The target is a DUF1579 domain-containing protein from Opitutae.

Target sequence: MFHFCSVFLSSLLFSSALSAIEVVDYLKGYEGRWVGHFTIHSAATGYSETFPVEQRYWWKDGQLHGISVSDTNEGMRTATSRTFIQKERLQSEVTMGDTLETYYGVIHIDGIVWLPLNLQRAADYQMKESFVEAEGQRWLHTDGFDSFVYQDGLAHIVYRGRLAFLGKE

Starting binder, an 84-residue minibinder: MKTLKELVKEYLKLARKVAKNEDGKATPEEYIEAFKLGKKIAKAFEKDDNPTEEAQFAILDLYLQVFSGPDIDLDEIEKIIDKQ

Backbone model:
């Protein structure tokens, strides 16, 4: 069952656009160090892989900077990010190796939904990030998907991240 | 064959249909249709003579409505695309 409809119901409870001040206040929740795991799952094949991830966010010159380090089966992967508001649109530039990709974000009551600015990529890929409090622990939940054609049908790779907050240091 | 405007209008029709579904969820068939239309839209945007940032973000908002359902004004999207 595809989870994207659950996000749709949540957004119906959140009916107004956020001001730039409200967006910045939301982004303050990222600041600090987060540690946990991501899982990649292919609905087409049943393949699943779980790997450790550490993410860190800090403010510089009014923008939220971040780094994500993943210890995957194919080696260490590092990405950096710079999140900002431009022309009233929330955006994040993400760099991994020689690749830079910019994402557009929409904040609603239960998180941010990100998609790439590139329309070919955006047709395939979305990622939701949300803050969750559970059992006295603050979590960053990431739930996303990537779509592709497989055997004349549509198949998905599903991403699920669960990172625990370890503090602003 | 189809223009960017024609394809976006097809996507808008689908998005409005999905919004009226019992639980607001796209059926598997509707999701596949949205994916295929999205790919055609992206190709048409690349070939468009005057691609604007405003149109790009309107199309991104349209994708979000179908797949994630945030607060998207579909009538505003149509108005933006009609001006292309």
């Amino acid at each position: 069952m595809f989870h994207f409809c659950s996000v749709f119901l949540s957004s119906l409870l959140f009916s107004s656009a956020l001001s730039a001040i409200e967006v910045v206040d939301y982004l303050k929740g990222y600041e600090g160090r987060w540690v946990g795991h991501f899982t990649i799952h292919s609905a087409a094949t049943g393949y699943s892989e779980t790997f450790p991830v550490e993410q860190r966010y800090w403010w510089k010159d009014g923008q939220l900077h971040g780094i994500s380090v993943s210890d995957t089966n194919e080696g260490m992967r590092t990405a950096t990010s710079r999140t900002f508001i431009q022309k009233e649109r929330l955006q994040s530039e993400v760099t991994m190796g020689d690749t830079l990709e910019t994402y557009y974000g929409v904040i609603h009551i239960d998180g941010i939904v990100w998609l790439p600015l590139n329309l070919q990529r955006a047709a395939d890929y979305q990622m939701k990030e949300s803050f969750v409090e559970a059992e006295g622990q603050r979590w960053l939940h990431t739930d996303g998907f990537d779509s592709f054609v497989y055997q004349d049908g549509l198949a998905h790779i599903v991403y699920r991240g669960r990172l625990a907050f370890l503090g602003k240091e | 064959m189809k223009t960017l405007k024609e394809l976006v209008k097809e996507y808008l029709k689908l998005a409005r249909k999905v919004a009226k579904n019992e639980d607001g969820k796209a059926t598997p068939e509707e999701y596949i249709e949205a994916f295929k239309l999205g790919k055609k839209i992206a190709k048409a945007f690349e070939k468009d003579d005057n691609p604007t940032e405003e149109a790009q973000f309107a199309i991104l908002d349209l994708y979000l409505q179908v797949f994630s359902g945030p607060d998207i004004d579909l009538d505003e999207i149509e108005k933006i695309i009609d001006k292309q």

Every structure and every effect on binding described here is computed, and none has been measured in a laboratory.

## Candidate 1: K39E

The replacement K39E, in the binder's second helix, is predicted to be damaging. Lys39 forms a salt bridge with the target's Asp124 and a hydrogen bond to the backbone of Gln120, whereas glutamate holds no steady contact. The likely problem is a negative charge placed near another, with no donor left for the backbone bond. Lys39 stays.

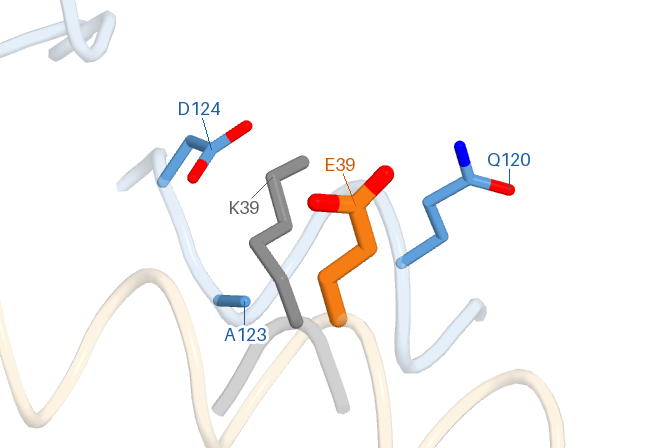
K39E beside the target's Gln120, Ala123 and Asp124, with the old side chain gray, the new one orange and target residues blue. Here and below, any dashes link polar atoms that lie close in one sampled model; a bond that most other predictions lack is treated as absent in the text.

## Candidate 2: F35I

One turn earlier in that helix, F35I is predicted to be advantageous. Phe35 rests against the target's Asp124, Ser147, Val149 and Leu154, and isoleucine retains only Asp124 and Val149. Meanwhile, the binder's Lys39 gains contact with Ala123, and the backbone of its Tyr63 hydrogen-bonds to Gln126. A smaller hydrophobic side chain may let its neighbors settle closer to the target. This becomes the best design so far.

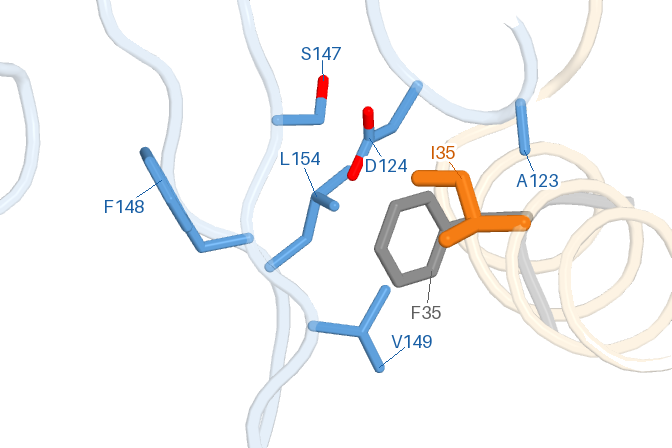
F35I among the target's Asp124, Ser147, Val149 and Leu154.

## Candidate 3: I32H, A42H, E53S, L64I

Combining I32H and A42H in the second helix with E53S and L64I in the third is predicted to be damaging. Ser53 gives up a salt bridge to the target's Lys87, Ile64 no longer reaches Tyr104, and His32 loses Gly153. His42 keeps alanine's partners, Leu119 and Gln120. Any of these changes could contribute, and all are dropped.

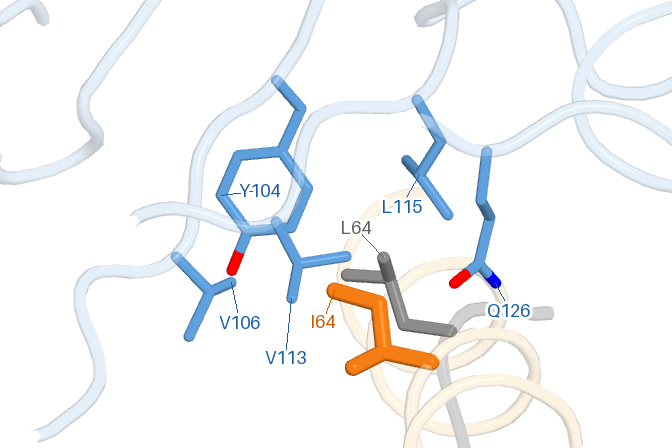
L64I with the target's Tyr104, Val106, Val113 and Leu115.

## Candidate 4: Q65V

Q65V, in the third helix, is predicted to be tolerated, with no clear change. Neither glutamine nor valine holds a steady target contact here, and the neighboring binder residue Leu64 loses touch with the target's Tyr104 at no evident cost. The best design so far is unchanged.

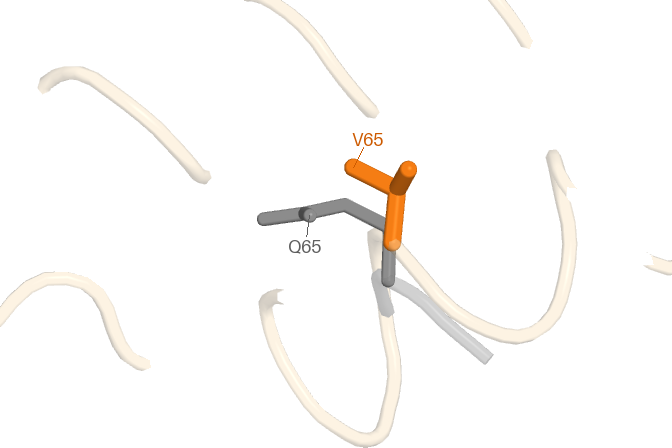
Q65V, with no target residue close enough to be drawn.

## Candidate 5: I35F, E53F, D61Y, P70K

Together, I35F, E53F, D61Y and the loop replacement P70K are predicted to be severely damaging. The binder cannot be placed reliably on the target, so there are no new contacts to interpret. The set removes Glu53, which pairs with the target's Lys87, and Asp61, which hydrogen-bonds to Tyr104. Substituting aromatic rings for both acids may disrupt the fit, though the cause is unresolved. Nothing is kept.

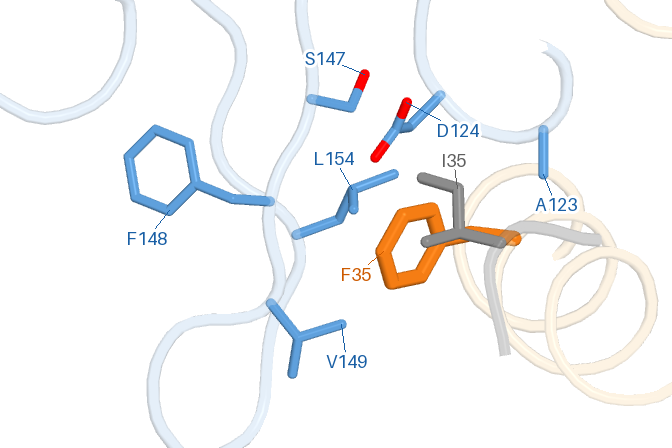
I35F near the target's Asp124, Ser147, Val149 and Leu154.

## Candidate 6: K36Q

In the second helix, K36Q is predicted to be tolerated. Lysine and glutamine both merely graze the target's Val149, which suggests that the positive charge does little here. With nothing gained, Lys36 remains.

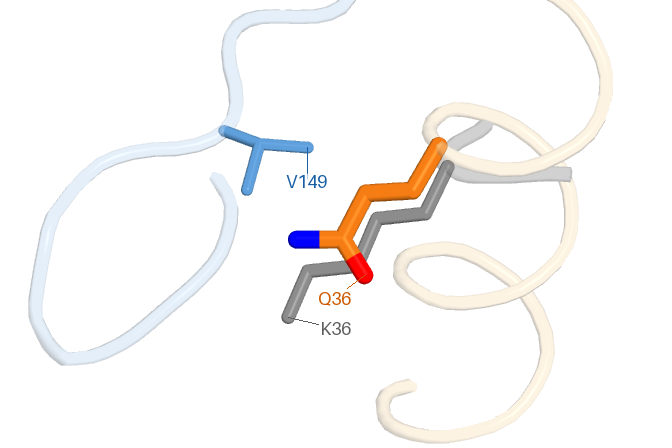
K36Q next to the target's Val149.

## Candidate 7: I35W, A42F, E54Y, Y63S

The set I35W, A42F, E54Y and Y63S, spanning the second and third helices, is predicted to be highly damaging. The binder adopts a different pose, in which Trp35 hydrogen-bonds to the target's Asp124, Phe42 meets Leu119, Ala122 and Ala123, and Tyr54 meets Leu115 and Leu119. Ser63 has no steady contact where tyrosine covered Leu119, Ala122 and Ala123. Adding bulk in some places and removing it in another probably spoils the original match of shapes. The set is discarded.

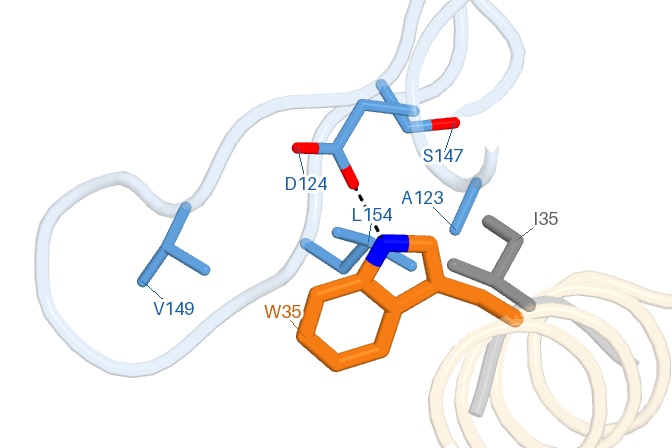
I35W near the target's Asp124, Val149 and Leu154, with the old binder laid onto the new pose.

## Candidate 8: P28A, F45Y, F57L, L64H

A large, damaging effect is predicted for P28A and F45Y in the second helix joined by F57L and L64H in the third. Ala28 loses a faint contact with the target's Leu154, Tyr45 still meets Leu119, and Leu57 falls short of Leu117. His64 gains a hydrogen bond to His108 but loses Tyr104, and it sets a polar ring against Val106, Val113 and Leu115. The binder's Leu60 also leaves Leu115. Poorer hydrophobic packing may outweigh the new bond, and none of these replacements goes forward.

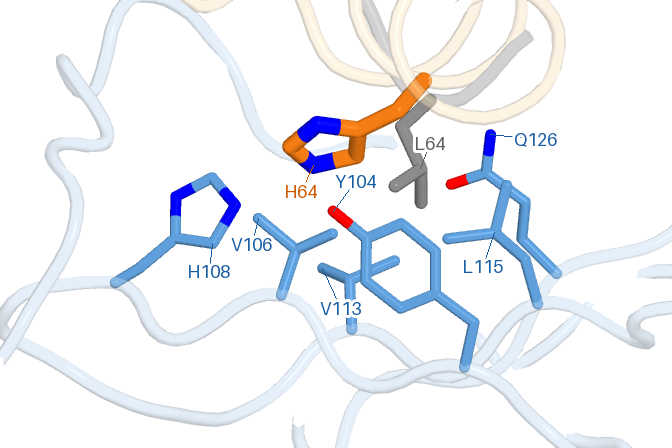
L64H among the target's Tyr104, Val106, His108, Val113 and Leu115.

## Candidate 9: F45Y, L60F, Y63S, S68F

F45Y with the third-helix replacements L60F, Y63S and S68F is predicted to be strongly damaging. Tyr45 keeps the target's Leu119, Phe60 adds Ala122, and Phe68 spreads toward Met127, Lys128 and Phe145 while losing serine's hydrogen bond to Gln126. Ser63 bonds to Gln126 but leaves the tyrosine's packing undone, and the binder's Gln56 lets go of Leu117 and Leu119. The larger rings may push established contacts apart. The best design so far stands.

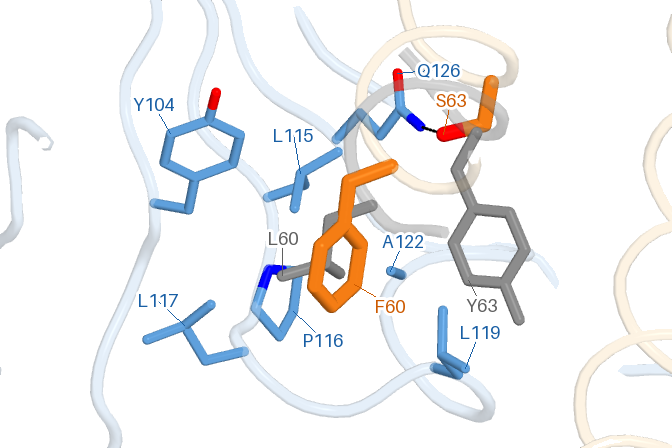
L60F and Y63S with the target's Tyr104, Leu115, Leu117, Leu119, Ala122 and Gln126.

## Candidate 10: I35T, K39M, F45L, F67M

Making I35T, K39M and F45L in the second helix, plus F67M in the third, is predicted to be very damaging. Thr35 trades the target's Asp124 and Val149 for Leu154, while Leu45 and Met67 keep their predecessors' partners and add Gln120 and Ala123, respectively. Met39 can form neither the salt bridge to Asp124 nor the backbone bond to Gln120. That echoes K39E, though it need not explain the whole loss. These replacements are set aside.

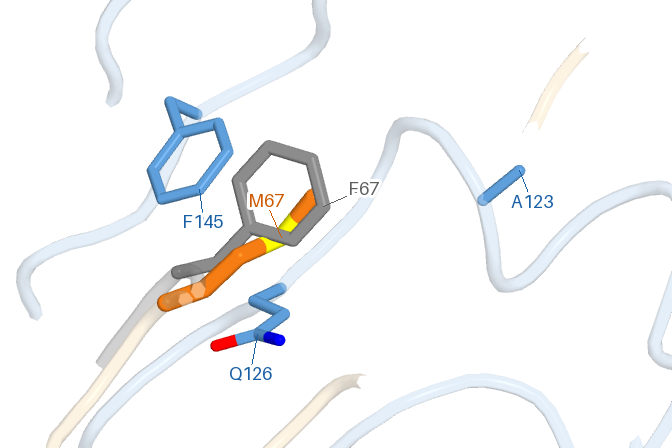
F67M beside the target's Ala123, Gln126 and Phe145.

## Candidate 11: Q56R

Early in the third helix, Q56R is predicted to be tolerated, leaving binding about level. Like glutamine, arginine hydrogen-bonds to the backbone of the target's Leu117 and lies against Leu119. Either long hydrogen-bond donor seems to serve, and the design keeps Gln56 at this step.

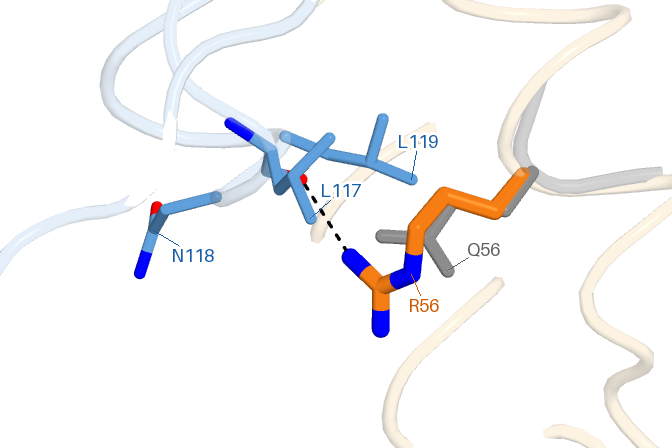
Q56R alongside the target's Leu117, Asn118 and Leu119.

## Candidate 12: Y31K, K36R, Q56R, P70L

Y31K, K36R, Q56R and P70L are together predicted to be advantageous. In the second helix, Lys31 preserves contact with the target's Leu154, while Arg36 settles onto Val149 and hydrogen-bonds to the backbone of Gln151. Arg56 keeps the Leu117 bond but loses Leu119. In the loop after the third helix, Leu70 lies against Val106 and His108, where proline only brushed His108.

Since Q56R alone is neutral, the added contacts at the ends of the interface are a plausible source of the gain, though no single replacement can be credited. All four enter the best design so far.

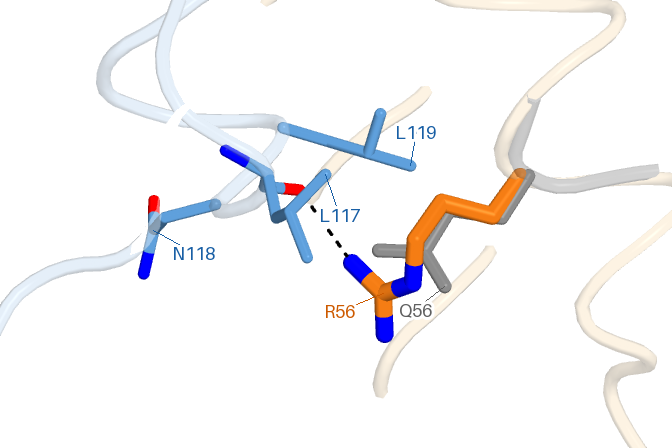
Q56R with the target's Leu117, Asn118 and Leu119.

## Candidate 13: P28V, I32F, I35F, A42R

The second-helix combination P28V, I32F, I35F and A42R is predicted to be damaging. Phe35 reaches more of the target, including Phe145 and His156, and Arg42 forms a salt bridge with Asp124. However, Val28 has no steady contact, Phe32 loses Val149 and Gly153, and the binder's Arg36 and Lys39 lose their bonds to the target backbone. Extra bulk may shift this helix out of place. The combination is dropped.

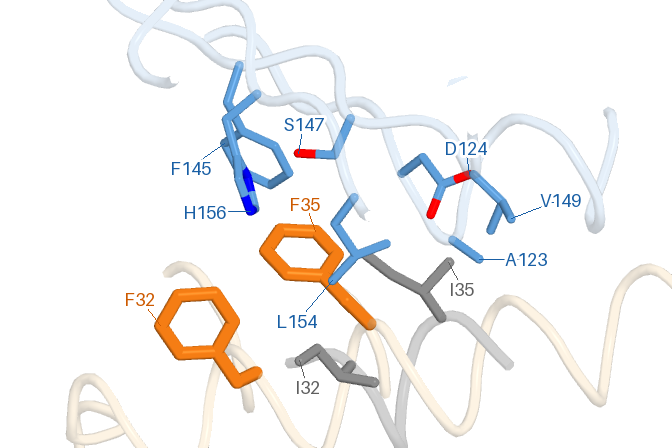
I35F and I32F near the target's Asp124, Phe145, Val149, Leu154 and His156.

## Candidate 14: N21K, E29K, R36K, Y63F

Taken together, N21K, E29K, R36K and Y63F are predicted to be tolerated. Binder positions 21, in a loop, and 29, in the second helix, make no steady target contact before or after. Lys36 keeps the target's Val149 but loses the Gln151 bond, suggesting that bond is dispensable. Phe63 loses Leu115 but retains Ala122, Ala123 and the backbone bond to Gln126, so the ring appears to matter more than the hydroxyl. The best design so far does not change.

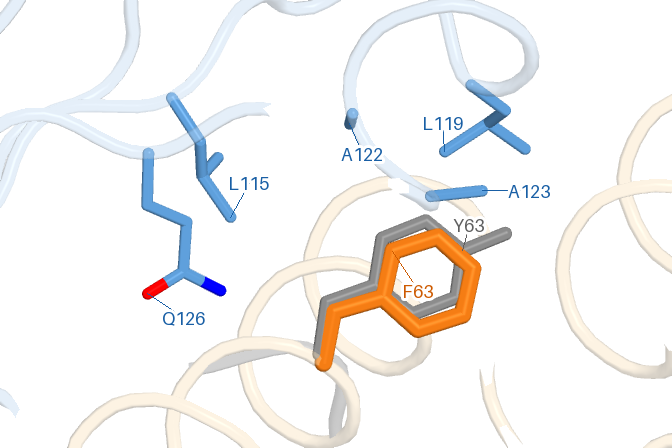
Y63F beside the target's Leu115, Ala122, Ala123 and Gln126.

## Candidate 15: E54D

Near the start of the third helix, E54D is predicted to be tolerated. Aspartate forms a salt bridge with the target's Arg89, which glutamate only skims, but the contacts do not explain why this brings no clear gain. Glu54 is retained.

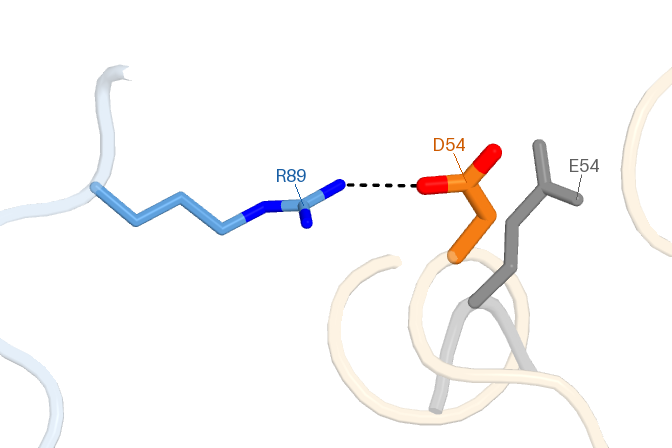
E54D next to the target's Arg89.

## What this target wants

The best design overall is candidate 12, which carries Y31K, F35I, K36R, Q56R and P70L and is predicted to bind far better than the starting design.

Final sequence: MKTLKELVKEYLKLARKVAKNEDGKATPEEKIEAIRLGKKIAKAFEKDDNPTEEARFAILDLYLQVFSGLDIDLDEIEKIIDKQ

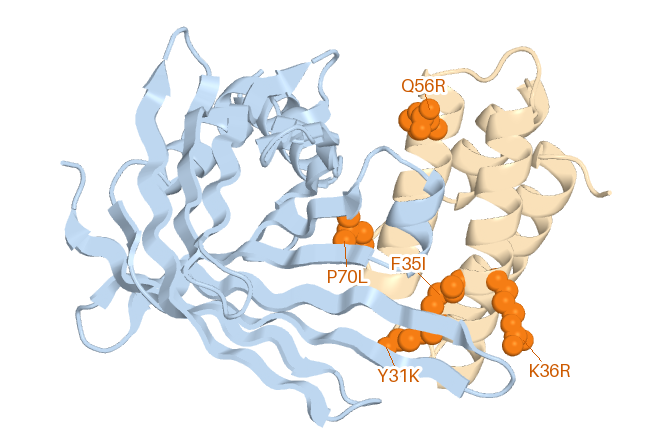
The final complex, with the target pale blue, the binder pale orange and the side chains that differ from the start as orange spheres.

The predictions favor a largely hydrophobic third helix, with the binder's Phe57, Leu60 and Leu64 covering the target surface formed by Tyr104, Val106, Val113, Leu115 and Leu117. Position 63 appears to need an aromatic ring against Ala122 and Ala123, while Phe67 meets Phe145 and Leu70 extends the packing to His108. In the second helix, the predictions favor isoleucine over phenylalanine at 35, with Ile32 beside Val149 and Leu154, and Ala42 and Phe45 against Leu119.

Among polar contacts, the clearest predicted preference is for Lys39, paired with the target's Asp124 and the Gln120 backbone. Glutamine or arginine suits binder position 56, and the best design keeps Asp61 bonded to Tyr104 and Ser68 to Gln126.

The predictions argue against a negative charge at 39. More tentatively, because the evidence comes from combined replacements, they also disfavor large rings at 32, 35, 42, 60 and 68, serine at 63 and histidine at 64. A new contact is expected to help little if it displaces those already in place.